Refining a minibinder against a dienelactone hydrolase family protein

The target is a dienelactone hydrolase family protein from Weeksellaceae, and the sequence used here may be a single domain of it.

Target sequence: MALPELIKKITTEYPEIDKNRIYLVGYSMGASTAQDLLNIAPETFAAIVSIAGVPNFSNLNTIRNKKIWLIHGGEDNENPYAGSEVLYKKLKGNKNLLFTTYTYLNHNNITIPFLLNDEIPKWLFGKRK

Its binding site consists of a strand, the loops on either side, and surrounding helices rich in nonpolar side chains. The binder is a 70-residue miniprotein.

Starting design: MDKETKEVIKERLEKNPDSLLMIYLALKNGKRAMLDIDVKEGETLPSDSDEDYFEVSNDKVELKKRKKKQ

Backbone model:
């Protein structure tokens, strides 16, 4: 079962779920998947956090107003930093877009500030569609 | 901010650092259910948080509450 179909099934079967407050947090492959999910099912999610992911450029108009926090290390040699920077620039003007960069962190040690930064869950769980 | 969410994420990263994907589903009662996805396999894993979570079987999805006595 594809993940957007699973989420639709869950929200249909469990009316106690607030469909305006569904969120994604992804790191590495999970971040790339979170961005893909936002592009495929843009009306499902209130906001996403993408840490060290591969950006999705396939449907920029779909995500132009979506709530996105991009987090990336400048020394990431696995999923290059430049991709997130290009996406950030292409979405310039989105008031709901955050881009946090760590110049000297790589693909792996980016998880340290992710775990320590209390503003990430505060930002994320404060969003709604 | 949410200490329990941080601990779940930390434990998850220690087990499988390359594939973290968490789906949070806010409930109308003010709580959140968490769905932890292994992106390689496409299967859903329950979390060890105090939050409600979903389990997926072959033909059913269930909302479950985490027991405190573990």
């Amino acid at each position: 079962m594809a993940l957007p179909e699973l989420i639709k099934k869950i929200t249909t079967e469990y009316p106690e779920i607030d469909k305006n407050r569904i969120y994604l947090v992804g790191y590495s492959m999970g971040a790339s998947t979170a961005q893909d999910l936002l592009n495929i099912a843009p009306e499902t999610f209130a906001a996403i956090v993408s840490i060290a992911g591969v950006p999705n450029f396939s449907n920029l108009n779909t995500i132009r107003n979506k709530k996105i926090w991009l987090i990336h290390g400048g020394e990431d040699n696995e999923n290059p930093y430049a991709g997130s920077e290009v996406l950030y620039k292409k979405l310039k003007g989105n008031k709901n877009l955050l881009f946090t960069t760590y110049t000297y962190l790589n693909h792996n040690n980016i998880t340290i500030p992710f775990l320590l930064n209390d503003e990430i869950p505060k930002w994320l769980f404060g969003k709604r569609k | 901010m949410d200490k329990e969410t941080k601990e779940v994420i930390k434990e998850r990263l220690e087990k499988n650092p390359d594939s973290l994907l968490m789906i949070y589903l806010a409930l109308k009662n003010g709580k959140r259910a968490m769905l932890d996805i292994d992106v390689k396999e496409g299967e859903t894993l329950p979390s060890d948080s105090d939050e409600d979570y979903f389990e997926v079987s072959n033909d059913k999805v269930e909302l479950k509450k985490r027991k405190k006595k573990q």

All structures and outcomes here are computed predictions, with no laboratory measurement behind them.

In the starting model, the binder's first strand, L20 to L27, runs along the target strand, hydrogen bonding to the backbone of target Y27, V25, Y23 and R21. The binder's first helix lies against target F114, L115 and D118, while its later strands cover target L3, L6, I10 and Y14. Each candidate is made from, and compared with, the working design, meaning the best so far. Substitutions always refer to the binder.

The first candidate combines D18->N with L25->M and comes out about level with the starting design. Loop residue 18 trades a backbone hydrogen bond with target M29 for one to S28. In the first strand, methionine keeps leucine's contacts with target I17 and I22 and also reaches I10, but binder V39 and K40 leave target M29. The gains and losses may cancel, and neither substitution is kept.

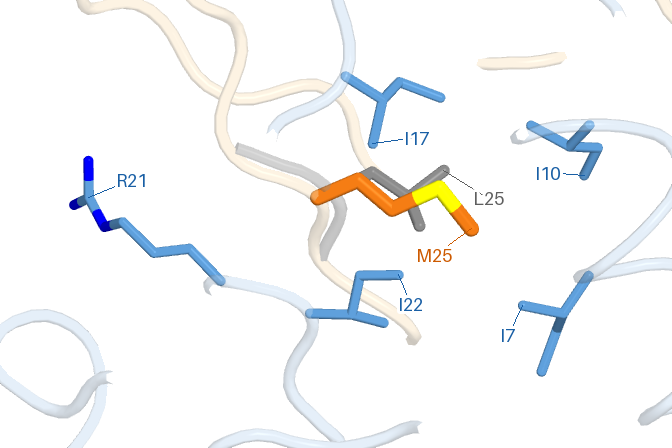
L25->M near target I10, I17 and I22, with the old side chain gray, the new one orange and target residues blue. Throughout, dashed lines are the polar contacts of just the one model drawn; the text follows the consensus of the predictions, so the two can differ.

L21->R falls far behind in the prediction. The leucine, on the first strand, rests against target G30, T33 and A34, whereas the arginine candidate cannot be placed on the target with confidence. That patch of small, uncharged residues probably has trouble accommodating a long, charged side chain.

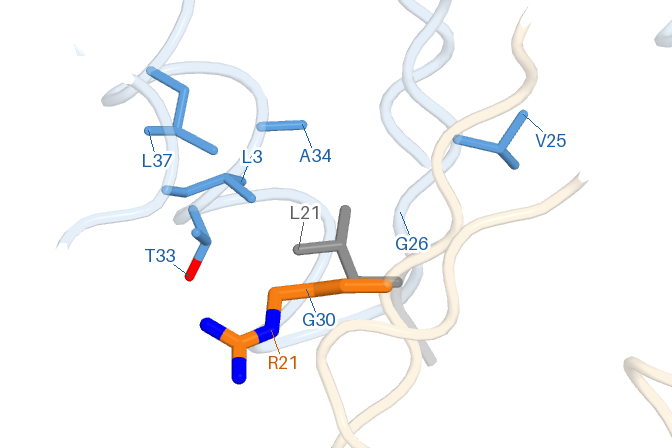
L21->R with target G30, T33, A34 and L37.

With L20->N and T44->V, the design is expected to be a weaker binder. Asparagine preserves the first strand's backbone bond and side-chain contact with target Y27, while position 44, in the third strand, loses a marginal contact with target L6. The binder shifts, and its D18 and V39 disengage from target M29. Losing a nonpolar side chain at position 20 may be responsible, but the two effects cannot be separated.

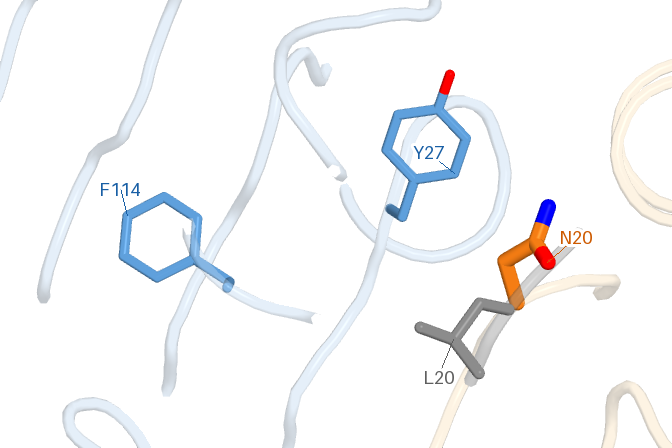
L20->N beside target Y27 and F114.

A26->V leaves the prediction essentially unchanged and is not adopted. Like alanine, valine at this first-strand position bonds to the backbone of target D18 and R21, and its extra bulk reaches target Y23 and F125. Contacts lost elsewhere, including binder I23 with target I7, may offset that gain.

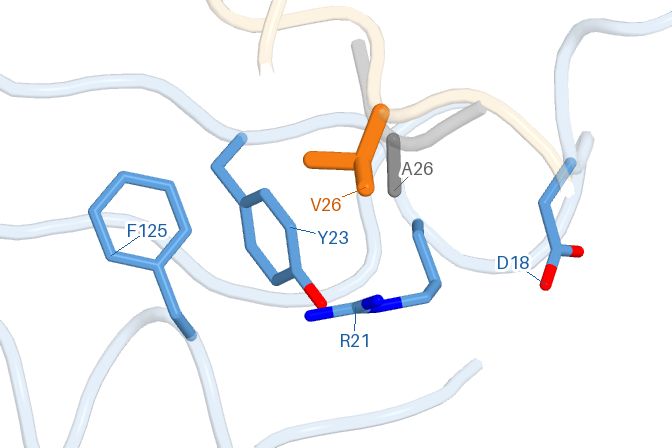
A26->V among target D18, R21, Y23 and F125.

The candidate carrying L21->K is expected to be a much weaker binder. As with arginine, leucine's fit against target G30, T33 and A34 gives way to a complex too uncertain to interpret. The two results suggest that this site resists burying a long, positively charged side chain, which must give up its surrounding water.

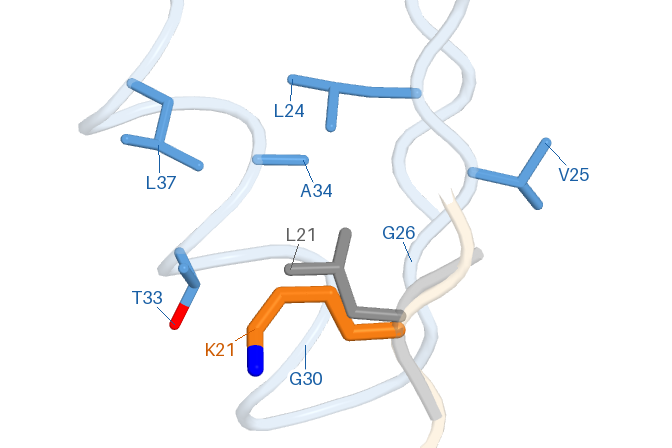
L21->K with target L24, G30, T33 and A34.

Together, K10->H and L20->M come out behind in the prediction. Histidine in the first helix still touches target L115, and methionine adds target V25 and G26 to the existing contact with Y27. Farther away, binder V39, K40 and V61 lose contacts with target T33, M29 and K9, respectively. Extra contacts at one position need not improve the whole interface.

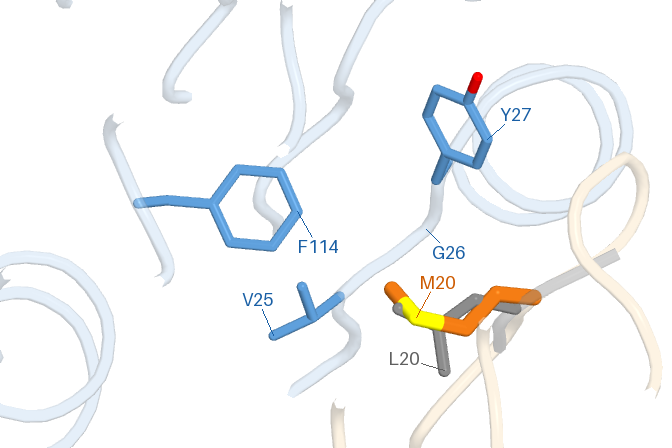
L20->M alongside target V25, G26, Y27 and F114.

S19->M also gives a weaker predicted binder. The loop serine only grazes target Y27 and G30, while methionine lies against M29 and G30. These contacts do not explain the setback, and the starting sequence remains the working design.

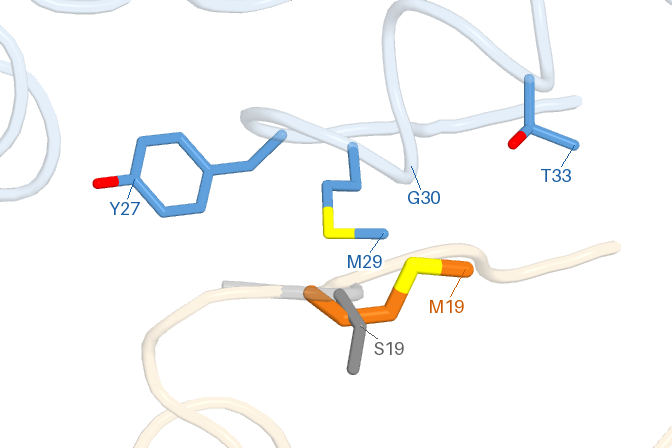
S19->M near target Y27, M29, G30 and T33.

The pairing of T5->F and D18->E comes out ahead in the prediction. Threonine in the first helix has no consistent partner, but phenylalanine meets target V25, F114, P121 and F125. Loop glutamate exchanges the backbone bond with target M29 for one to S28, as asparagine did earlier. Covering a nonpolar patch with an aromatic ring is a plausible source of the gain, though neither substitution is tested alone. Both enter the working design.

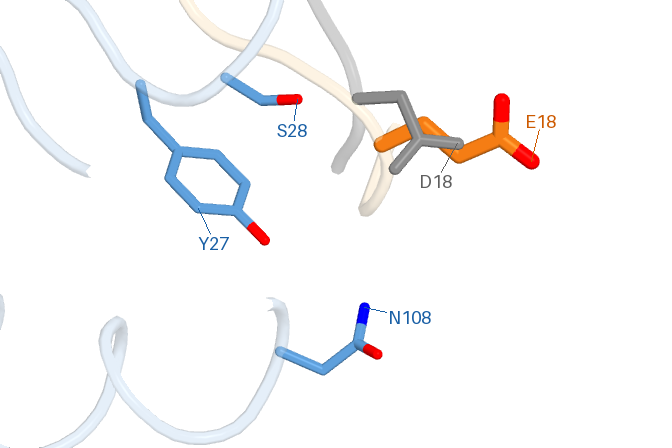
D18->E with target Y27, S28 and N108.

E62->K makes no appreciable difference to the prediction and is set aside. Glutamate in the fifth strand only brushes target Y14, and lysine finds no lasting contact. The charge reversal is probably tolerated because this side chain is peripheral to the interface.

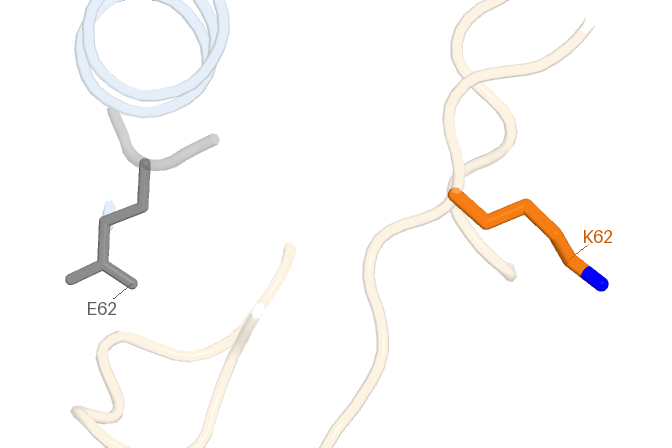
E62->K, with the old binder laid onto the new pose and no target residue close enough to draw.

Combining L20->E with E62->Q puts the candidate far behind in the prediction. Position 20 keeps its backbone bond with target Y27 but loses the contact that leucine now makes with target F114. Binder I9 and L13 also part from target L115. Since glutamine 62 remains at the fringe of target Y14, and lysine was tolerated there, the likelier cause is the charge introduced at position 20 beside aromatic target residues.

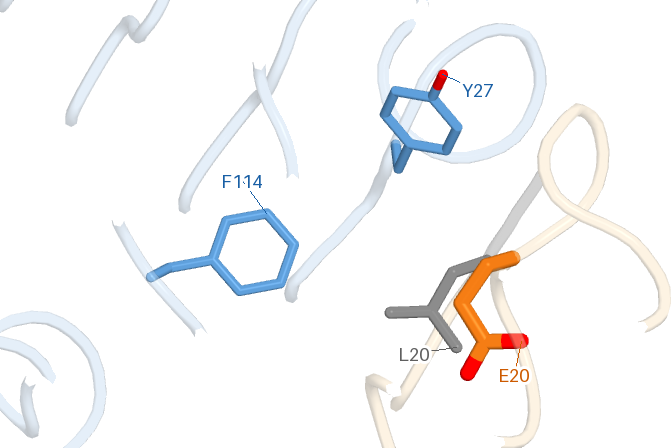
L20->E beside target Y27 and F114.

I23->L is expected to make a stronger binder and is carried forward. In the working design, this first-strand isoleucine touches target L3 and L24; leucine touches I7 and L24 instead. Nearby, binder L20 gains target V25, and binder L21 gains target L24. Isoleucine and leucine are isomers, so the benefit probably comes from shape, with a branch farther from the backbone letting the strands settle together.

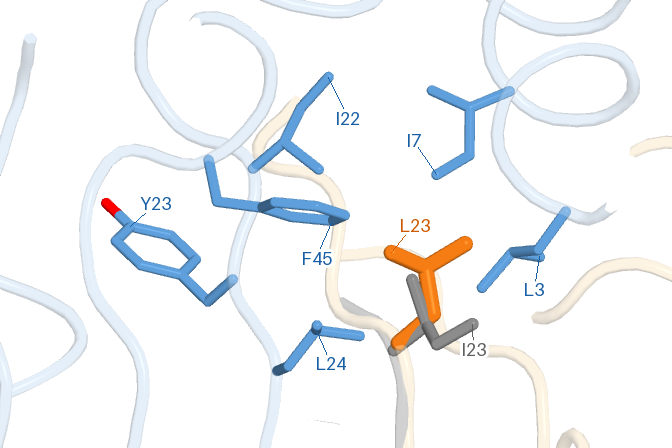
I23->L among target L3, I7, L24 and F45.

With F5->L, the candidate comes out behind in the prediction. Leucine in the helix retains target P121 and F125 but no longer reaches V25 or F114. This single substitution suggests that nonpolar character alone is insufficient here, and that the breadth of the ring matters. Phenylalanine stays.

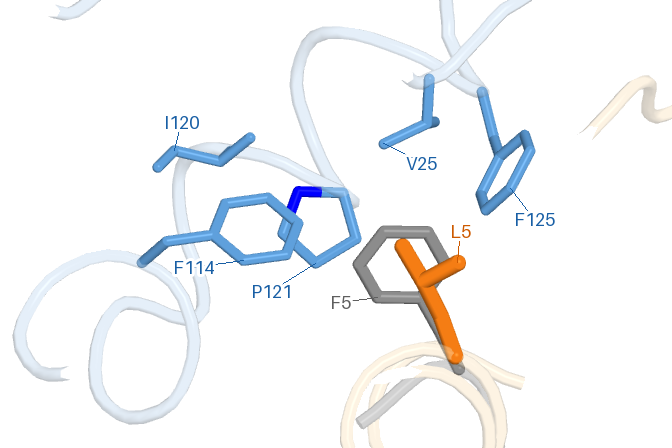
F5->L against target V25, F114, I120, P121 and F125.

A candidate with I37->Y and F54->W is expected to be a weaker binder. Tyrosine in the second strand maintains the contact with target L3. In the fourth strand, phenylalanine spans target I10, Y14 and I17, whereas tryptophan keeps only I10. The larger ring may fit this surface poorly, although the pair alone cannot establish that. Neither substitution is retained.

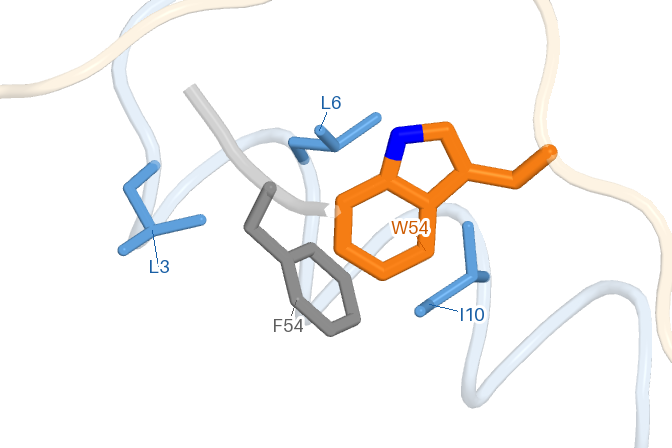
F54->W near target L3, L6 and I10, with the old binder laid onto the new pose.

A candidate with A26->V and I37->Y comes out ahead in the prediction and becomes the working design. Valine preserves alanine's backbone bonds to target D18 and R21. Tyrosine still lies against target L3 and adds a hydrogen bond to the backbone of target M1, which an isoleucine side chain cannot make. Valine alone was neutral in an earlier background, so the gain may come from tyrosine or from the combination. The result also points toward tryptophan as the previous candidate's liability.

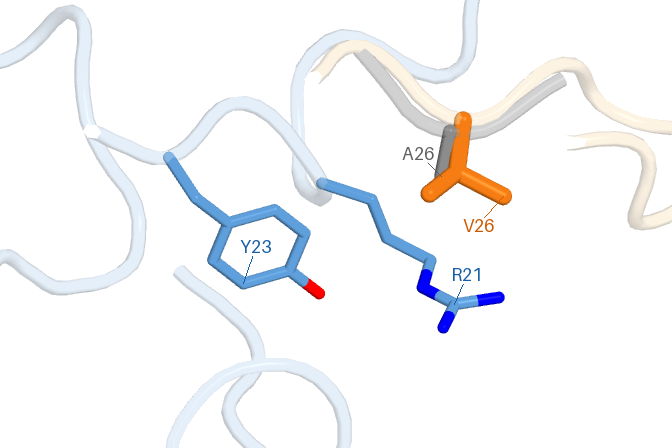
A26->V beside target R21 and Y23.

Y24->M with K60->Q yields a much weaker predicted binder. In the middle of the first strand, tyrosine lies against target Y23 and F125. Methionine keeps the backbone bond to target Y23 but gives up the side-chain contact, touching V25, L124 and F125, and binder F5 loses target V25 and I120. Position 60, in the fifth strand, scarcely reaches target K9 either way, making the missing ring the likelier explanation.

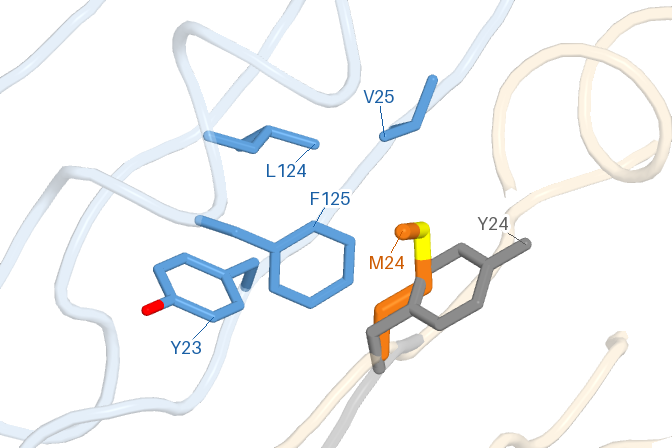
Y24->M among target Y23, V25, L124 and F125.

R32->K and V61->I together fall behind in the prediction. Lysine in the second strand retains arginine's contact with target F125. Isoleucine in the fifth keeps target K9 and I10, adding L6 and a backbone hydrogen bond to Y14. However, binder L20 loses its backbone bond with target Y27, and binder D59 its bond to target K9. The added bulk may disturb the wider fit, though either substitution could contribute.

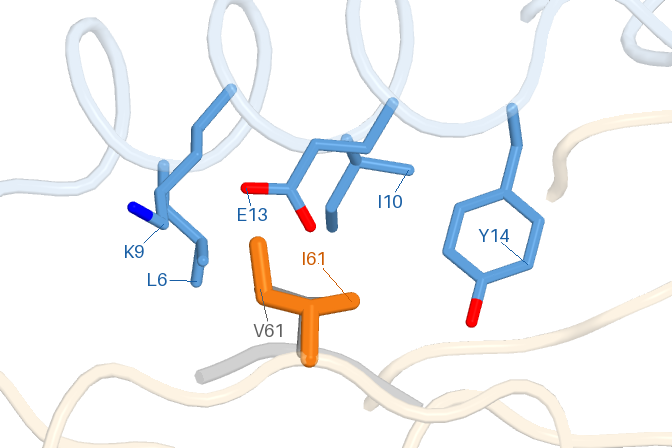
V61->I near target L6, K9, I10 and Y14.

Y24->N comes out far behind in the prediction. Asparagine holds the backbone bond with target Y23 and still touches F125, but the side-chain contact with Y23 disappears, as does that of binder L23 with target I7. Both replacements of this tyrosine lose the packing against target Y23, suggesting that backbone pairing cannot compensate for the ring.

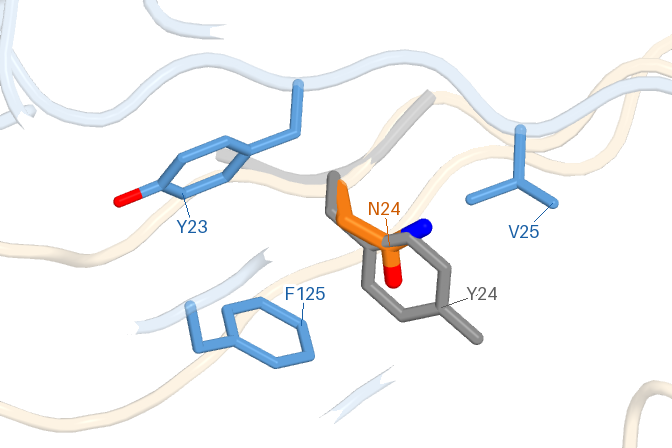
Y24->N with target Y23, V25 and F125.

The best design overall carries T5->F, D18->E, I23->L, A26->V and I37->Y. It is expected to be a much stronger binder than the starting design, and its interface is modelled with confidence.

Final design: MDKEFKEVIKERLEKNPESLLMLYLVLKNGKRAMLDYDVKEGETLPSDSDEDYFEVSNDKVELKKRKKKQ

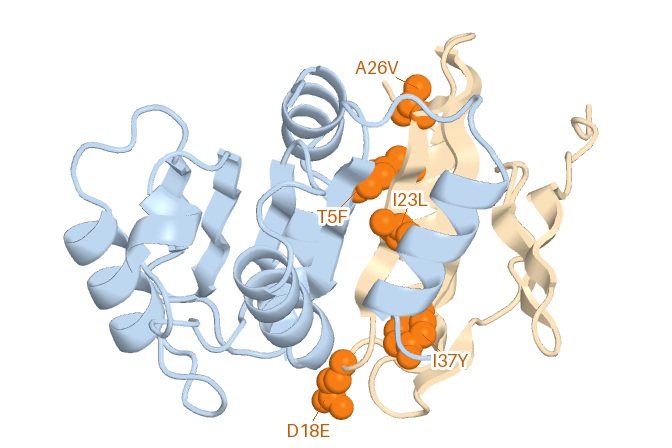
The final complex, with the target pale blue, the binder pale orange and the side chains that differ from the start as orange spheres.

For this target, the predictions favor a binder strand that pairs with the target backbone through positions 20, 22, 24 and 26, supported by closely fitting, largely nonpolar side chains. They prefer leucine at binder positions 20, 21 and 23, and tyrosine at 24 against target Y23 and F125. Alanine or valine serves at 26. Around that strand, they favor phenylalanine at 5 over target V25, P121 and F125, and probably phenylalanine at 54 across target I10, Y14 and I17. Tyrosine at 37, accompanied by valine at 26, suits the target's amino terminus.

The predictions argue against positive charge at binder position 21, methionine at 19, and removing the rings at 5 or 24. Paired substitutions also cast doubt on polar residues at 20 and tryptophan at 54. Peripheral position 62 accepts either charge, while the central positions appear to need both the appropriate chemistry and the appropriate shape.